The target is a bacterial ferredoxin: MRVEADQPKCVASGQCVLAAPDVFDQDDDGIVVVLDDHPEESMHDDVREAAAICPAAAIRLADK

The starting binder is an antibody Fv: VH: QVQLVQSGAEVKKPGASVKVSCKASGYTFTSYHINWMRQAPGQGLEWMGWILPSNGYTTYADKFQGRVTFTLDTSISTAYMELSRLRSDDTAVYYCARRPIGGKYIGLDKWGQGTLVTVSS VL: DVVMTQSPLSLPVTLGQPASISCRSSQSIQLTTGYSFLHWYLQKPGQSPQLLIYLASNRYWGVPDRFSGSGSGTDFTLKISRVEAEDVGVYYCMQNYQMTGTFGQGTKLEIK

Predicted starting complex, target first:
Amino acid sequence: MRVEADQPKCVASGQCVLAAPDVFDQDDDGIVVVLDDHPEESMHDDVREAAAICPAAAIRLADK
Amino acid sequence: QVQLVQSGAEVKKPGASVKVSCKASGYTFTSYHINWMRQAPGQGLEWMGWILPSNGYTTYADKFQGRVTFTLDTSISTAYMELSRLRSDDTAVYYCARRPIGGKYIGLDKWGQGTLVTVSS
Amino acid sequence: DVVMTQSPLSLPVTLGQPASISCRSSQSIQLTTGYSFLHWYLQKPGQSPQLLIYLASNRYWGVPDRFSGSGSGTDFTLKISRVEAEDVGVYYCMQNYQMTGTFGQGTKLEIK
């Protein structure tokens, strides 16, 4: 799984960090930052949840 | 001292529009989402949506989509809510409230004093 | 839309006695990491609402420890261990899962 953040779309909700704190963080403006762009399989459900909870679809996931 | 100070009460006729202001002070305006709620007389709270001051992104509750517009003037730390095509059941107290962006996962921690909008013939 | 249902809608309580307010969501508002996007507000007579509890169980700054929140998933409870006169007002639960908000109907707490 490859994880990308479209930072211009981020609306600083913070909910994705709560869903996957080992994969996402946020900068001083609350904009999402990807900590681990190839998370281990054990994190994939949390990462999918983080992407789904994002109100602006700022997180994109690819399986490869 | 954190404050959200709203504009004064308004009386409107059906079909008109109203624009309520919410002036923030005592904190960094762009560090909080601004939410809008309303409360009809004797009724519960109803969420209308929010705006992000840093970029102007808006979300509206489905019920208000197409009739409500949120805007900003960041130079004076002020948010606005405009509701168009007013009808009598839009009579309510309108509130603004802030919620921290990102990293401080708390609720609506400061509310404006409310603005009564009365819609009557 | 996520519907929030409060019970009871009217809650007369004797001073010094405990009170309990239930809030149920029509679908889960909880993350797998355990965070529930459920918040509690009190609107005292003639005032704007004020935050009591955020993320189901965290007391906001300045809120007395006689207030506590609990629950997860779809079922949440606000408890007041000993009701005081200043606790009179309308209590609302509110969810903001995916940053879209819904309030419960409100529970009016009165001293009898």
């Amino acid at each position: 799984m490859r994880v990308e953040a479209d930072q211009p779309k981020c609306v600083a909700s913070g909910q994705c960090v709560l869903a996957a704190p080992d994969v996402f963080d946020q900068d001083d403006d609350g904009i999402v930052v990807v900590l681990d762009d190839h998370p281990e399989e054990s994190m994939h459900d949390d990462v999918r949840e983080a992407a789904a909870i994002c109100p602006a679809a700022a997180i994109r996931l690819a399986d490869k | 001292q954190v404050q959200l100070v709203q504009s004064g009460a308004e009386v409107k006729k059906p079909g008109a529009s109203v624009k309520v202001s919410c002036k923030a002070s005592g904190y960094t305006f762009t560090s909080y989402h601004i939410n809008w709620m309303r409360q009809a007389p004797g009724q519960g709270l109803e969420w209308m949506g929010w705006i992000l001051p840093s970029n102007g992104y808006t979300t509206y509750a489905d019920k208000f989509q197409g009739r409500v517009t949120f805007t900003l003037d960041t130079s004076i730390s002020t948010a606005y809510m405009e509701l168009s095509r007013l009808r009598s059941d839009d009579t309510a107290v309108y509130y603004c409230a802030r919620r921290p962006i990102g990293g401080k996962y708390i609720g609506l921690d400061k509310w404006g004093q409310g603005t009564l909008v009365t819609v009557s013939s | 839309d996520v519907v929030m249902t409060q019970s009871p809608l009217s809650l007369p309580v004797t001073l010094g006695q405990p009170a309990s307010i239930s809030c149920r969501s029509s679908q889960s508002i909880q993350l797998t990491t355990g965070y529930s996007f459920l918040h509690w507000y009190l609107q005292k007579p003639g005032q704007s609402p004020q935050l009591l509890i955020y993320l189901a169980s965290n007391r906001y700054w300045g809120v007395p420890d006689r207030f506590s929140g609990s629950g997860s998933g779809t079922d949440f409870t606000l408890k007041i261990s000993r009701v005081e006169a200043e606790d009179v007002g309308v209590y609302y639960c509110m969810q903001n899962y995916q940053m879209t908000g819904t309030f419960g109907q409100g529970t009016k707490l009165e001293i009898k």

Nothing here has been measured: all structures and effects on binding are computed. Binder residues carry H: or L: for the heavy or light chain and are numbered sequentially along each, while target residues have no prefix.

At the starting site, heavy-chain loops gather around Val11 and Ala12, with CDR-H3 extending to Gln26 and Asp29. The light chain covers a helical surface where hydrophobic Leu18, Ala19 and Ile53 lie alongside Gln15 and Glu49. Each design is made from, and compared with, the best so far, called the parent.

What does a larger aromatic ring do in CDR-L1, with L:Y35W?

Prediction: The modelled interaction is essentially unchanged. Tryptophan rests against Leu18 just as tyrosine does, and the extra ring surface finds no new partner. The parent keeps L:Tyr35.

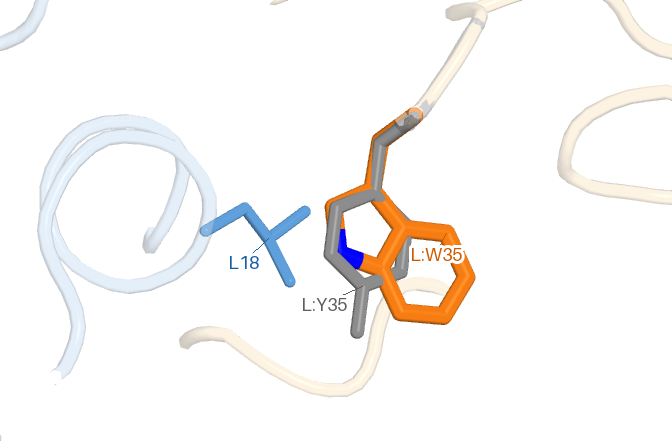
L:Y35W beside Leu18, with the old side chain in gray, the new one in orange and the target in blue. Here and below, any dashes link polar atoms that lie close in one sampled model; the text counts only contacts that most of the models share.

How about a positive charge in the same loop, L:T32R?

Prediction: Predicted affinity rises, and this design becomes the parent. L:Thr32 hydrogen-bonds to Glu49 through both backbone and side chain. Arginine keeps the backbone bond, lies against Asp45 and Glu49, and forms a salt bridge with Asp46. Its length and charge appear to suit this acidic helix.

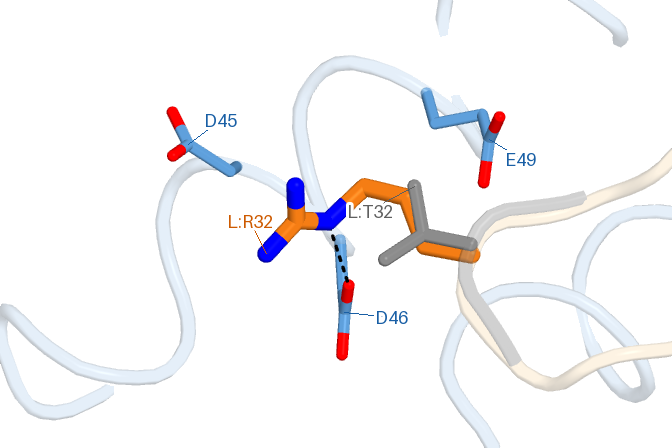
L:T32R with Asp45, Asp46 and Glu49.

What happens when three loops change at once, in H:G102A/L:Y35D/L:N96Y?

Prediction: The design is predicted to bind more weakly and is set aside. The backbone hydrogen bond from H:Gly102 to Ala12 disappears, and alanine only grazes Gln26 and Gly30. L:Asp35 hardly reaches Leu18, while L:Tyr96 retains the backbone bond to Gln15. Nearby, H:Ile101 gains a bond to Gln26, but H:Tyr105 lets go of Gln15. No single mutation can be blamed.

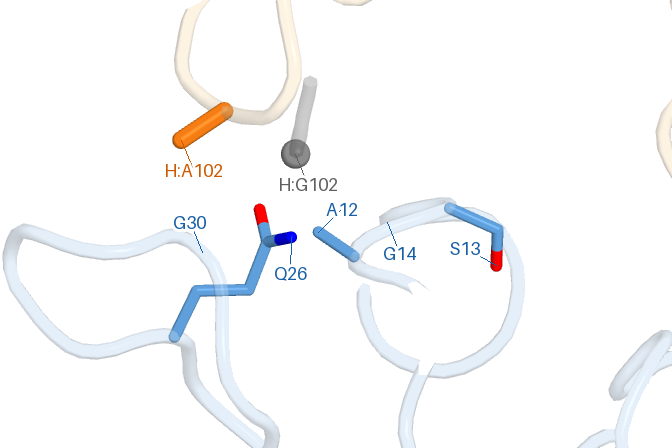
H:G102A among Ala12, Ser13, Gly14, Gln26 and Gly30.

What does adding a hydroxyl in CDR-L1 do, with L:F37Y?

Prediction: Predicted affinity falls sharply, so the parent stands. L:Phe37 touches Gln15, Leu18 and Ile53, whereas tyrosine keeps only Gln15. L:Leu31 also loses Ile53, and H:Tyr105 loses Gln15. The polar hydroxyl may fit poorly against this hydrophobic patch and displace its neighbors.

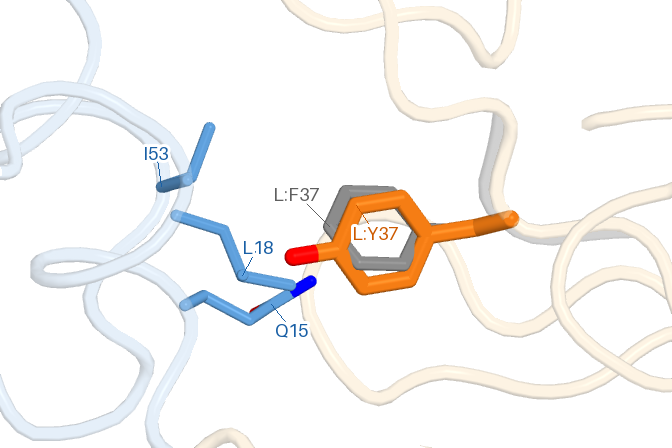
L:F37Y with Gln15, Leu18 and Ile53.

How do two arginines and an isoleucine fare, in H:G102R/L:F37I/L:Q98R?

Prediction: The modelled interaction gets stronger, and all three mutations are carried forward. In CDR-H3, H:Arg102 gives up glycine's bond to Ala12 and stretches along Gln26, Asp27, Asp28 and Gly30, bonding to the Asp27 backbone and forming a salt bridge with Asp28. L:Ile37 makes much less contact than phenylalanine. In CDR-L3, L:Arg98 reproduces glutamine's contacts with Gln15, Ala52 and Ile53. The new charge pair is a plausible contributor, though this design cannot separate the three effects.

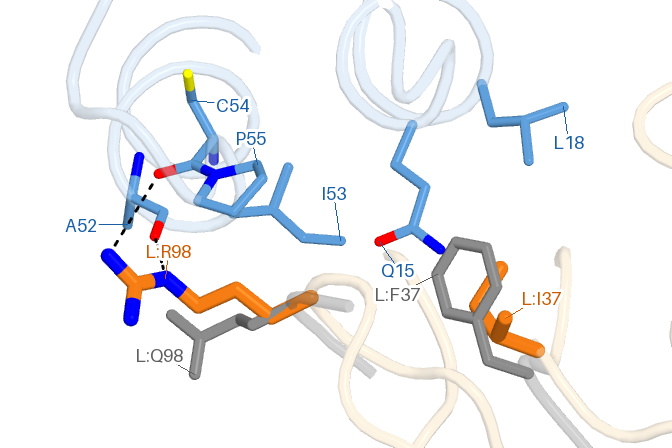
L:Q98R and L:F37I with Gln15, Leu18 and Ala52 through Pro55.

Where does H:I101G/L:R32T/L:R98V take the new parent?

Prediction: Predicted affinity is far lower, and the design is dropped. The binder cannot be placed reliably, so its new contacts are unknown. The mutations remove the H:Ile101 side chain that lies on Ala12, Asp29 and Gly30, the L:Arg32 charge now paired with both Asp45 and Asp46, and the L:Arg98 donor to Ala52. Any of these could matter.

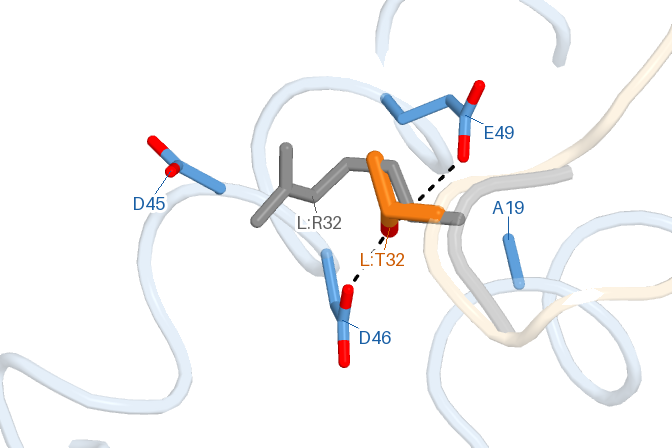
L:R32T with Ala19, Asp45, Asp46 and Glu49.

What about changing both CDR3 loops with H:I101N/L:R98I/L:M99Y?

Prediction: The combination is computed to be strongly unfavorable and is not kept. H:Asn101 holds Ala12 and Gln26 but loses Asp29 and Gly30. L:Ile98 loses the bonds to Gln15 and Ala52, and L:Tyr99 retains only Pro55 where methionine also meets Ser13 and Gln15. The H:Arg102 salt bridge goes too. New contacts from H:Arg99 to Ala12 and Ser13 apparently cannot compensate.

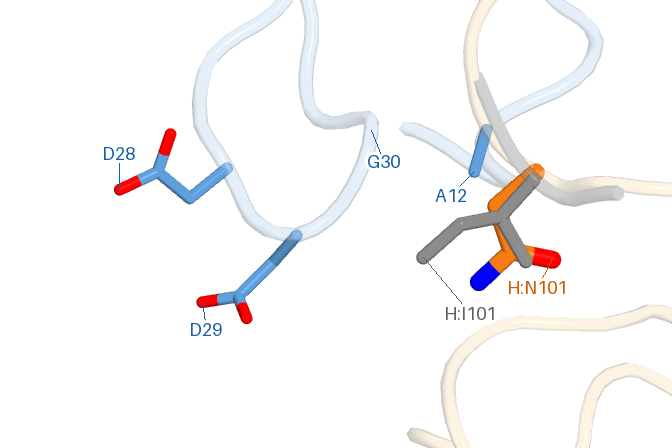
H:I101N with Ala12, Asp28, Asp29 and Gly30.

What does another positive charge in CDR-L1 do, with L:L31K?

Prediction: The modelled interaction gets much weaker, and leucine stays. L:Leu31 nestles against Leu18, Ala19 and Glu49, but the lysine design has no dependable bound structure. Although Glu49 is close, this spot is largely hydrophobic, and burying a charge there is probably costly.

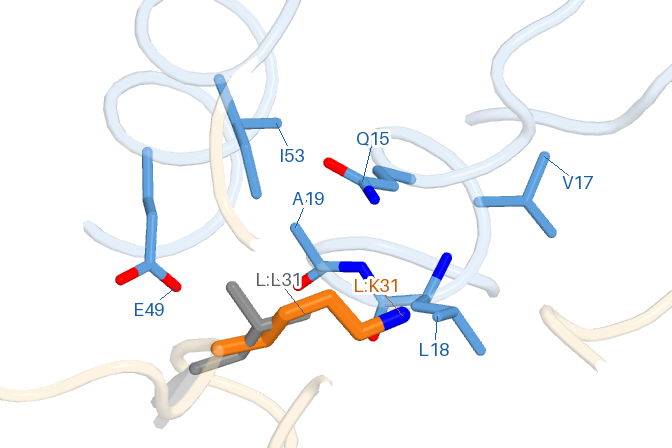
L:L31K laid onto the parent's pose, with Gln15, Val17, Leu18, Ala19, Glu49 and Ile53.

And if that leucine becomes its isomer, as part of L:L31I/L:Y35E/L:N96T?

Prediction: This design is predicted to bind far more weakly, leaving the parent in place. Its docking is too uncertain to give contacts. L:Leu31 and L:Tyr35 both cover Leu18 in the parent, so altered branching and a new carboxylate may spoil that packing. L:Asn96 bonds to Gln15 through its backbone, making threonine's effect hard to judge.

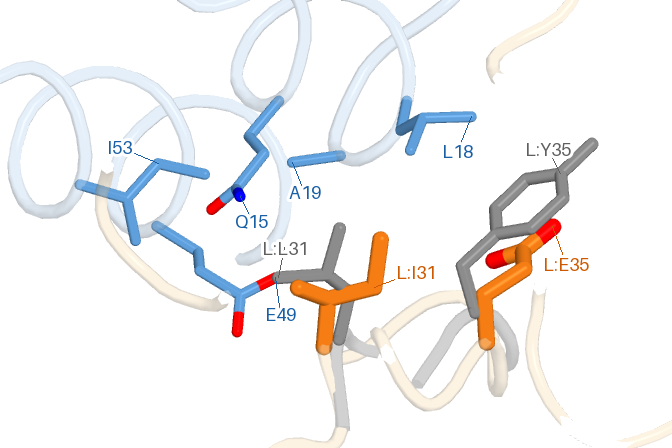
L:L31I and L:Y35E with Gln15, Leu18, Ala19, Glu49 and Ile53.

How does a more negative light chain behave, in L:R32G/L:Y35E/L:R98I?

Prediction: Predicted affinity falls steeply, and none of the mutations is retained. No trustworthy complex emerges. Glycine cannot form the salt bridges of L:Arg32, isoleucine has no side-chain donor for Ala52, and glutamate replaces a ring lying on Leu18. A charge mismatch with the acidic target is a reasonable guess.

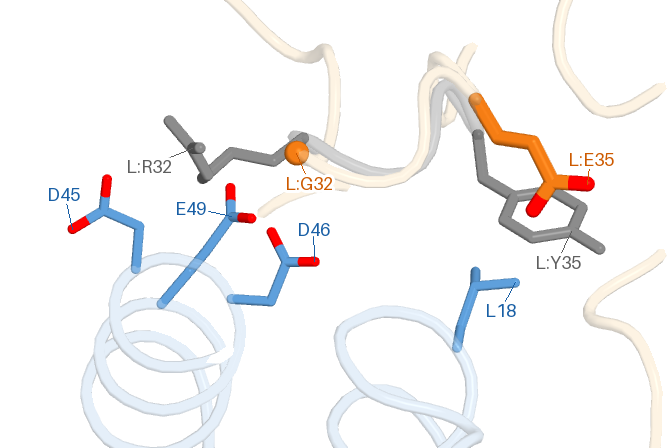
L:R32G and L:Y35E with Leu18, Asp45, Asp46 and Glu49.

What follows from neutralizing a CDR-H3 lysine, H:K104Q?

Prediction: Predicted affinity is lower, so lysine remains. Neither residue makes a lasting contact with the target, and the only loss is between neighboring H:Tyr105 and Val17. The contacts explain little here, though longer-range attraction to the acidic surface may play a part.

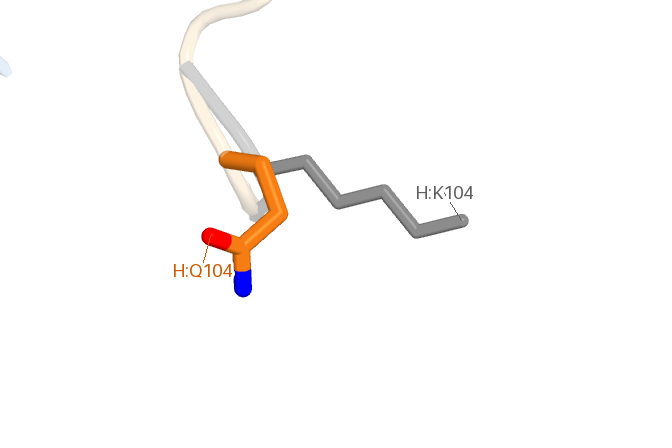
H:K104Q, with no target residue near enough to draw.

What does a hydrophobic side chain do in CDR-L3, with L:R98L alone?

Prediction: The mutation is computed to be highly unfavorable and is discarded. Leucine preserves the packing on Ile53 and the backbone bond to Gln15, but cannot donate arginine's hydrogen bond to the Ala52 backbone. L:Met99 also loses its bond to Gln15. Since the original glutamine reaches Ala52 too, the position seems to call for a donor.

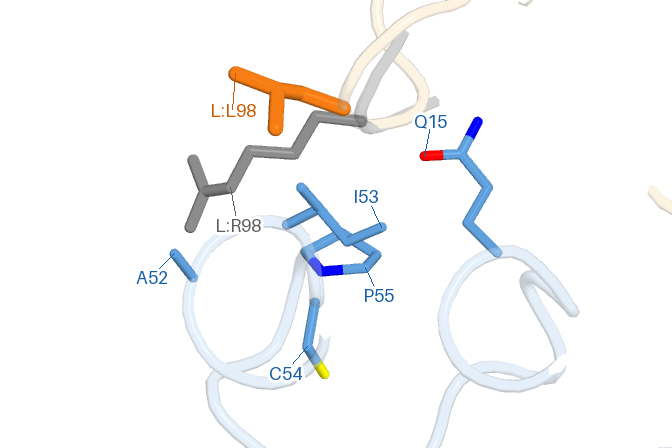
L:R98L with Gln15, Ala52, Ile53, Cys54 and Pro55.

What if CDR-H3 returns to its starting sequence, through H:R102G?

Prediction: The modelled interaction gets far weaker, and arginine is retained. Glycine recovers its backbone bond to Ala12, and H:Tyr105 regains Gln15, but arginine's contacts along Gln26 to Asp28 vanish, salt bridge included. H:Ile101 loses its bond to Gln26 as well. This reversion isolates H:Arg102 as important to the parent's predicted affinity.

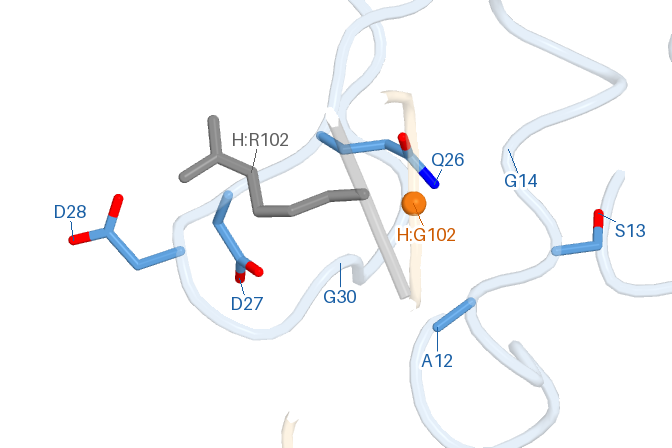
H:R102G with Ala12 through Gly14, Gln26 through Asp28, and Gly30.

How does the target respond to a charge reversal in CDR-L1, L:R32E?

Prediction: The design is predicted to bind much more weakly and goes no further. Its position on the target is unresolved. Glutamate would face Asp45, Asp46 and Glu49, probably exchanging salt bridges for repulsion. That reading agrees with the earlier preference for arginine over neutral threonine.

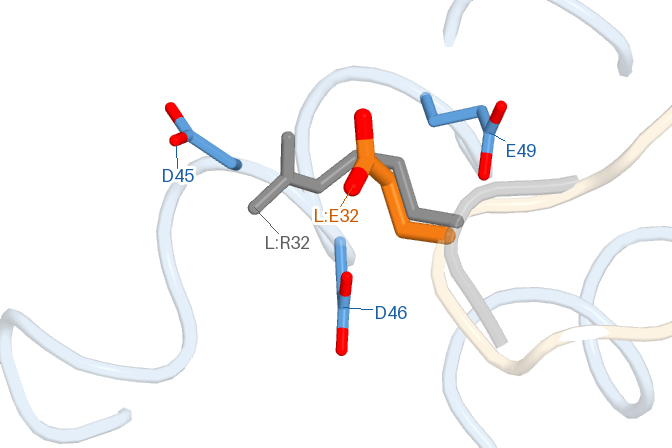
L:R32E with Asp45, Asp46 and Glu49.

What comes of a proline in CDR-L3, L:R98P?

Prediction: Predicted affinity is much lower, so the parent is unchanged. Like leucine, proline keeps Gln15 and Ile53 but lacks the bond to Ala52. Other contacts shift: L:Tyr97 gains a bond to Glu49, while H:His33 comes away from Ala12. The missing donor is again a likely cause, perhaps compounded by proline's constrained backbone.

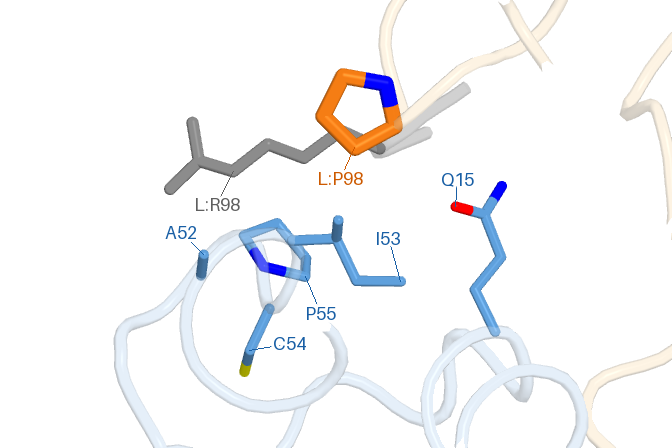
L:R98P with Gln15 and Ala52 through Pro55.

How do small polar residues fare, in H:I101T/L:L31N/L:T33S?

Prediction: Together they are computed to be very unfavorable and are not adopted. With no reliable bound arrangement, only the parent offers clues. Serine could in principle keep the bond from L:Thr33 to the Leu18 backbone, but the other mutations reduce hydrophobic surface facing Ala12 and Leu18. Their individual costs remain unknown.

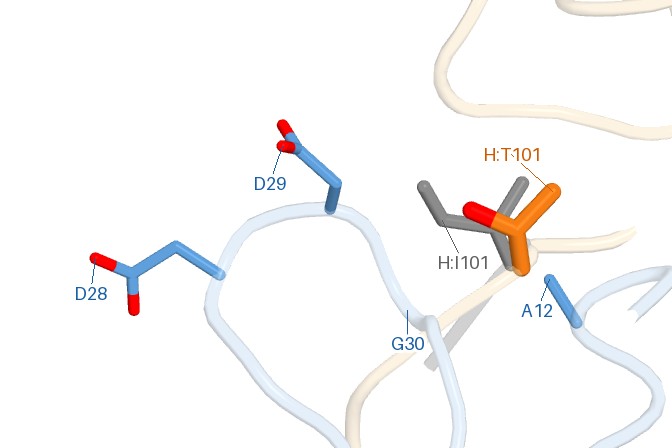
H:I101T with Ala12, Asp28, Asp29 and Gly30.

What does a longer, charged side chain do in CDR-H2, with H:N55R?

Prediction: The design is predicted to bind more tightly and becomes the parent. H:Asn55 merely brushes Cys10. Arginine hydrogen-bonds to the backbones of Gln7, Pro8 and Cys10, and rests against Pro8 and Ile31. H:Tyr57 adds a bond to Pro8, although H:Tyr105 loses Gly14 and Val17. No salt bridge forms, so the benefit probably comes from reaching backbone carbonyls with a group rich in donors.

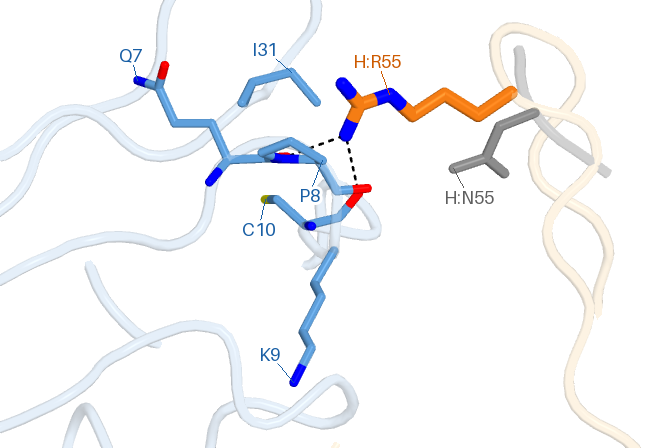
H:N55R with Gln7, Pro8, Lys9, Cys10 and Ile31.

What is the effect of L:L31N/L:R98Y/L:M99T on this parent?

Prediction: Predicted affinity falls a long way, and the parent stays. The model settles on no convincing complex. In the parent, L:Leu31 spans Leu18 and Ile53, L:Arg98 bonds to the Ala52 and Cys54 backbones, and L:Met99 lies on Ser13 and Pro55. The replacements may disturb both packing and hydrogen bonding, in shares that cannot be separated.

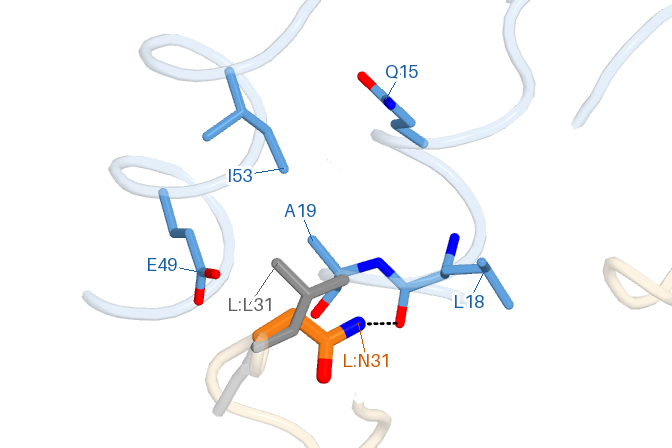
L:L31N with Gln15, Leu18, Ala19, Glu49 and Ile53.

The best design overall carries H:N55R/H:G102R/L:T32R/L:F37I/L:Q98R. Its interface is modelled with confidence, and its predicted affinity is far higher than that of the starting binder.

Its sequence is: VH: QVQLVQSGAEVKKPGASVKVSCKASGYTFTSYHINWMRQAPGQGLEWMGWILPSRGYTTYADKFQGRVTFTLDTSISTAYMELSRLRSDDTAVYYCARRPIRGKYIGLDKWGQGTLVTVSS VL: DVVMTQSPLSLPVTLGQPASISCRSSQSIQLRTGYSILHWYLQKPGQSPQLLIYLASNRYWGVPDRFSGSGSGTDFTLKISRVEAEDVGVYYCMQNYRMTGTFGQGTKLEIK

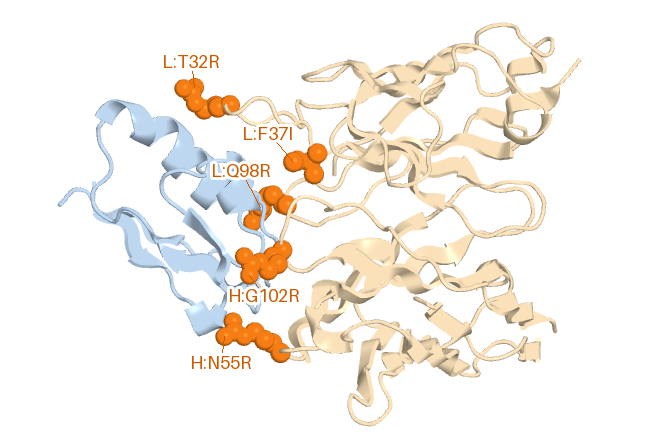
The whole final complex, with the target pale blue, the binder pale orange and side chains that differ from the start as orange spheres.

So what does this target want from a binder? The predictions favor long, positive side chains at its acidic patches, with L:Arg32 facing Asp45 and Asp46, and H:Arg102 facing Asp28. They also favor donors that reach exposed backbone: H:Arg55 at Gln7, Pro8 and Cys10, and L:Arg98 at Ala52. Glutamine makes that last bond too, and neither L:Q98R nor L:F37I is shown to help alone.

Between these polar anchors, the predictions favor keeping hydrophobic cover: L:Leu31 and an aromatic residue at L:35 over Leu18 and, on the less direct evidence of combined mutations, H:Ile101 and L:Met99. H:His33, H:Trp50 and H:Leu52 surround Val11 but are untested. The modelled results argue against an acid at L:32, lysine at L:31, tyrosine at L:37, a nonpolar residue at L:98, and giving up H:Arg102 or H:Lys104. Positive charge appears useful where it meets a carboxylate or carbonyl, and costly where it replaces hydrophobic packing.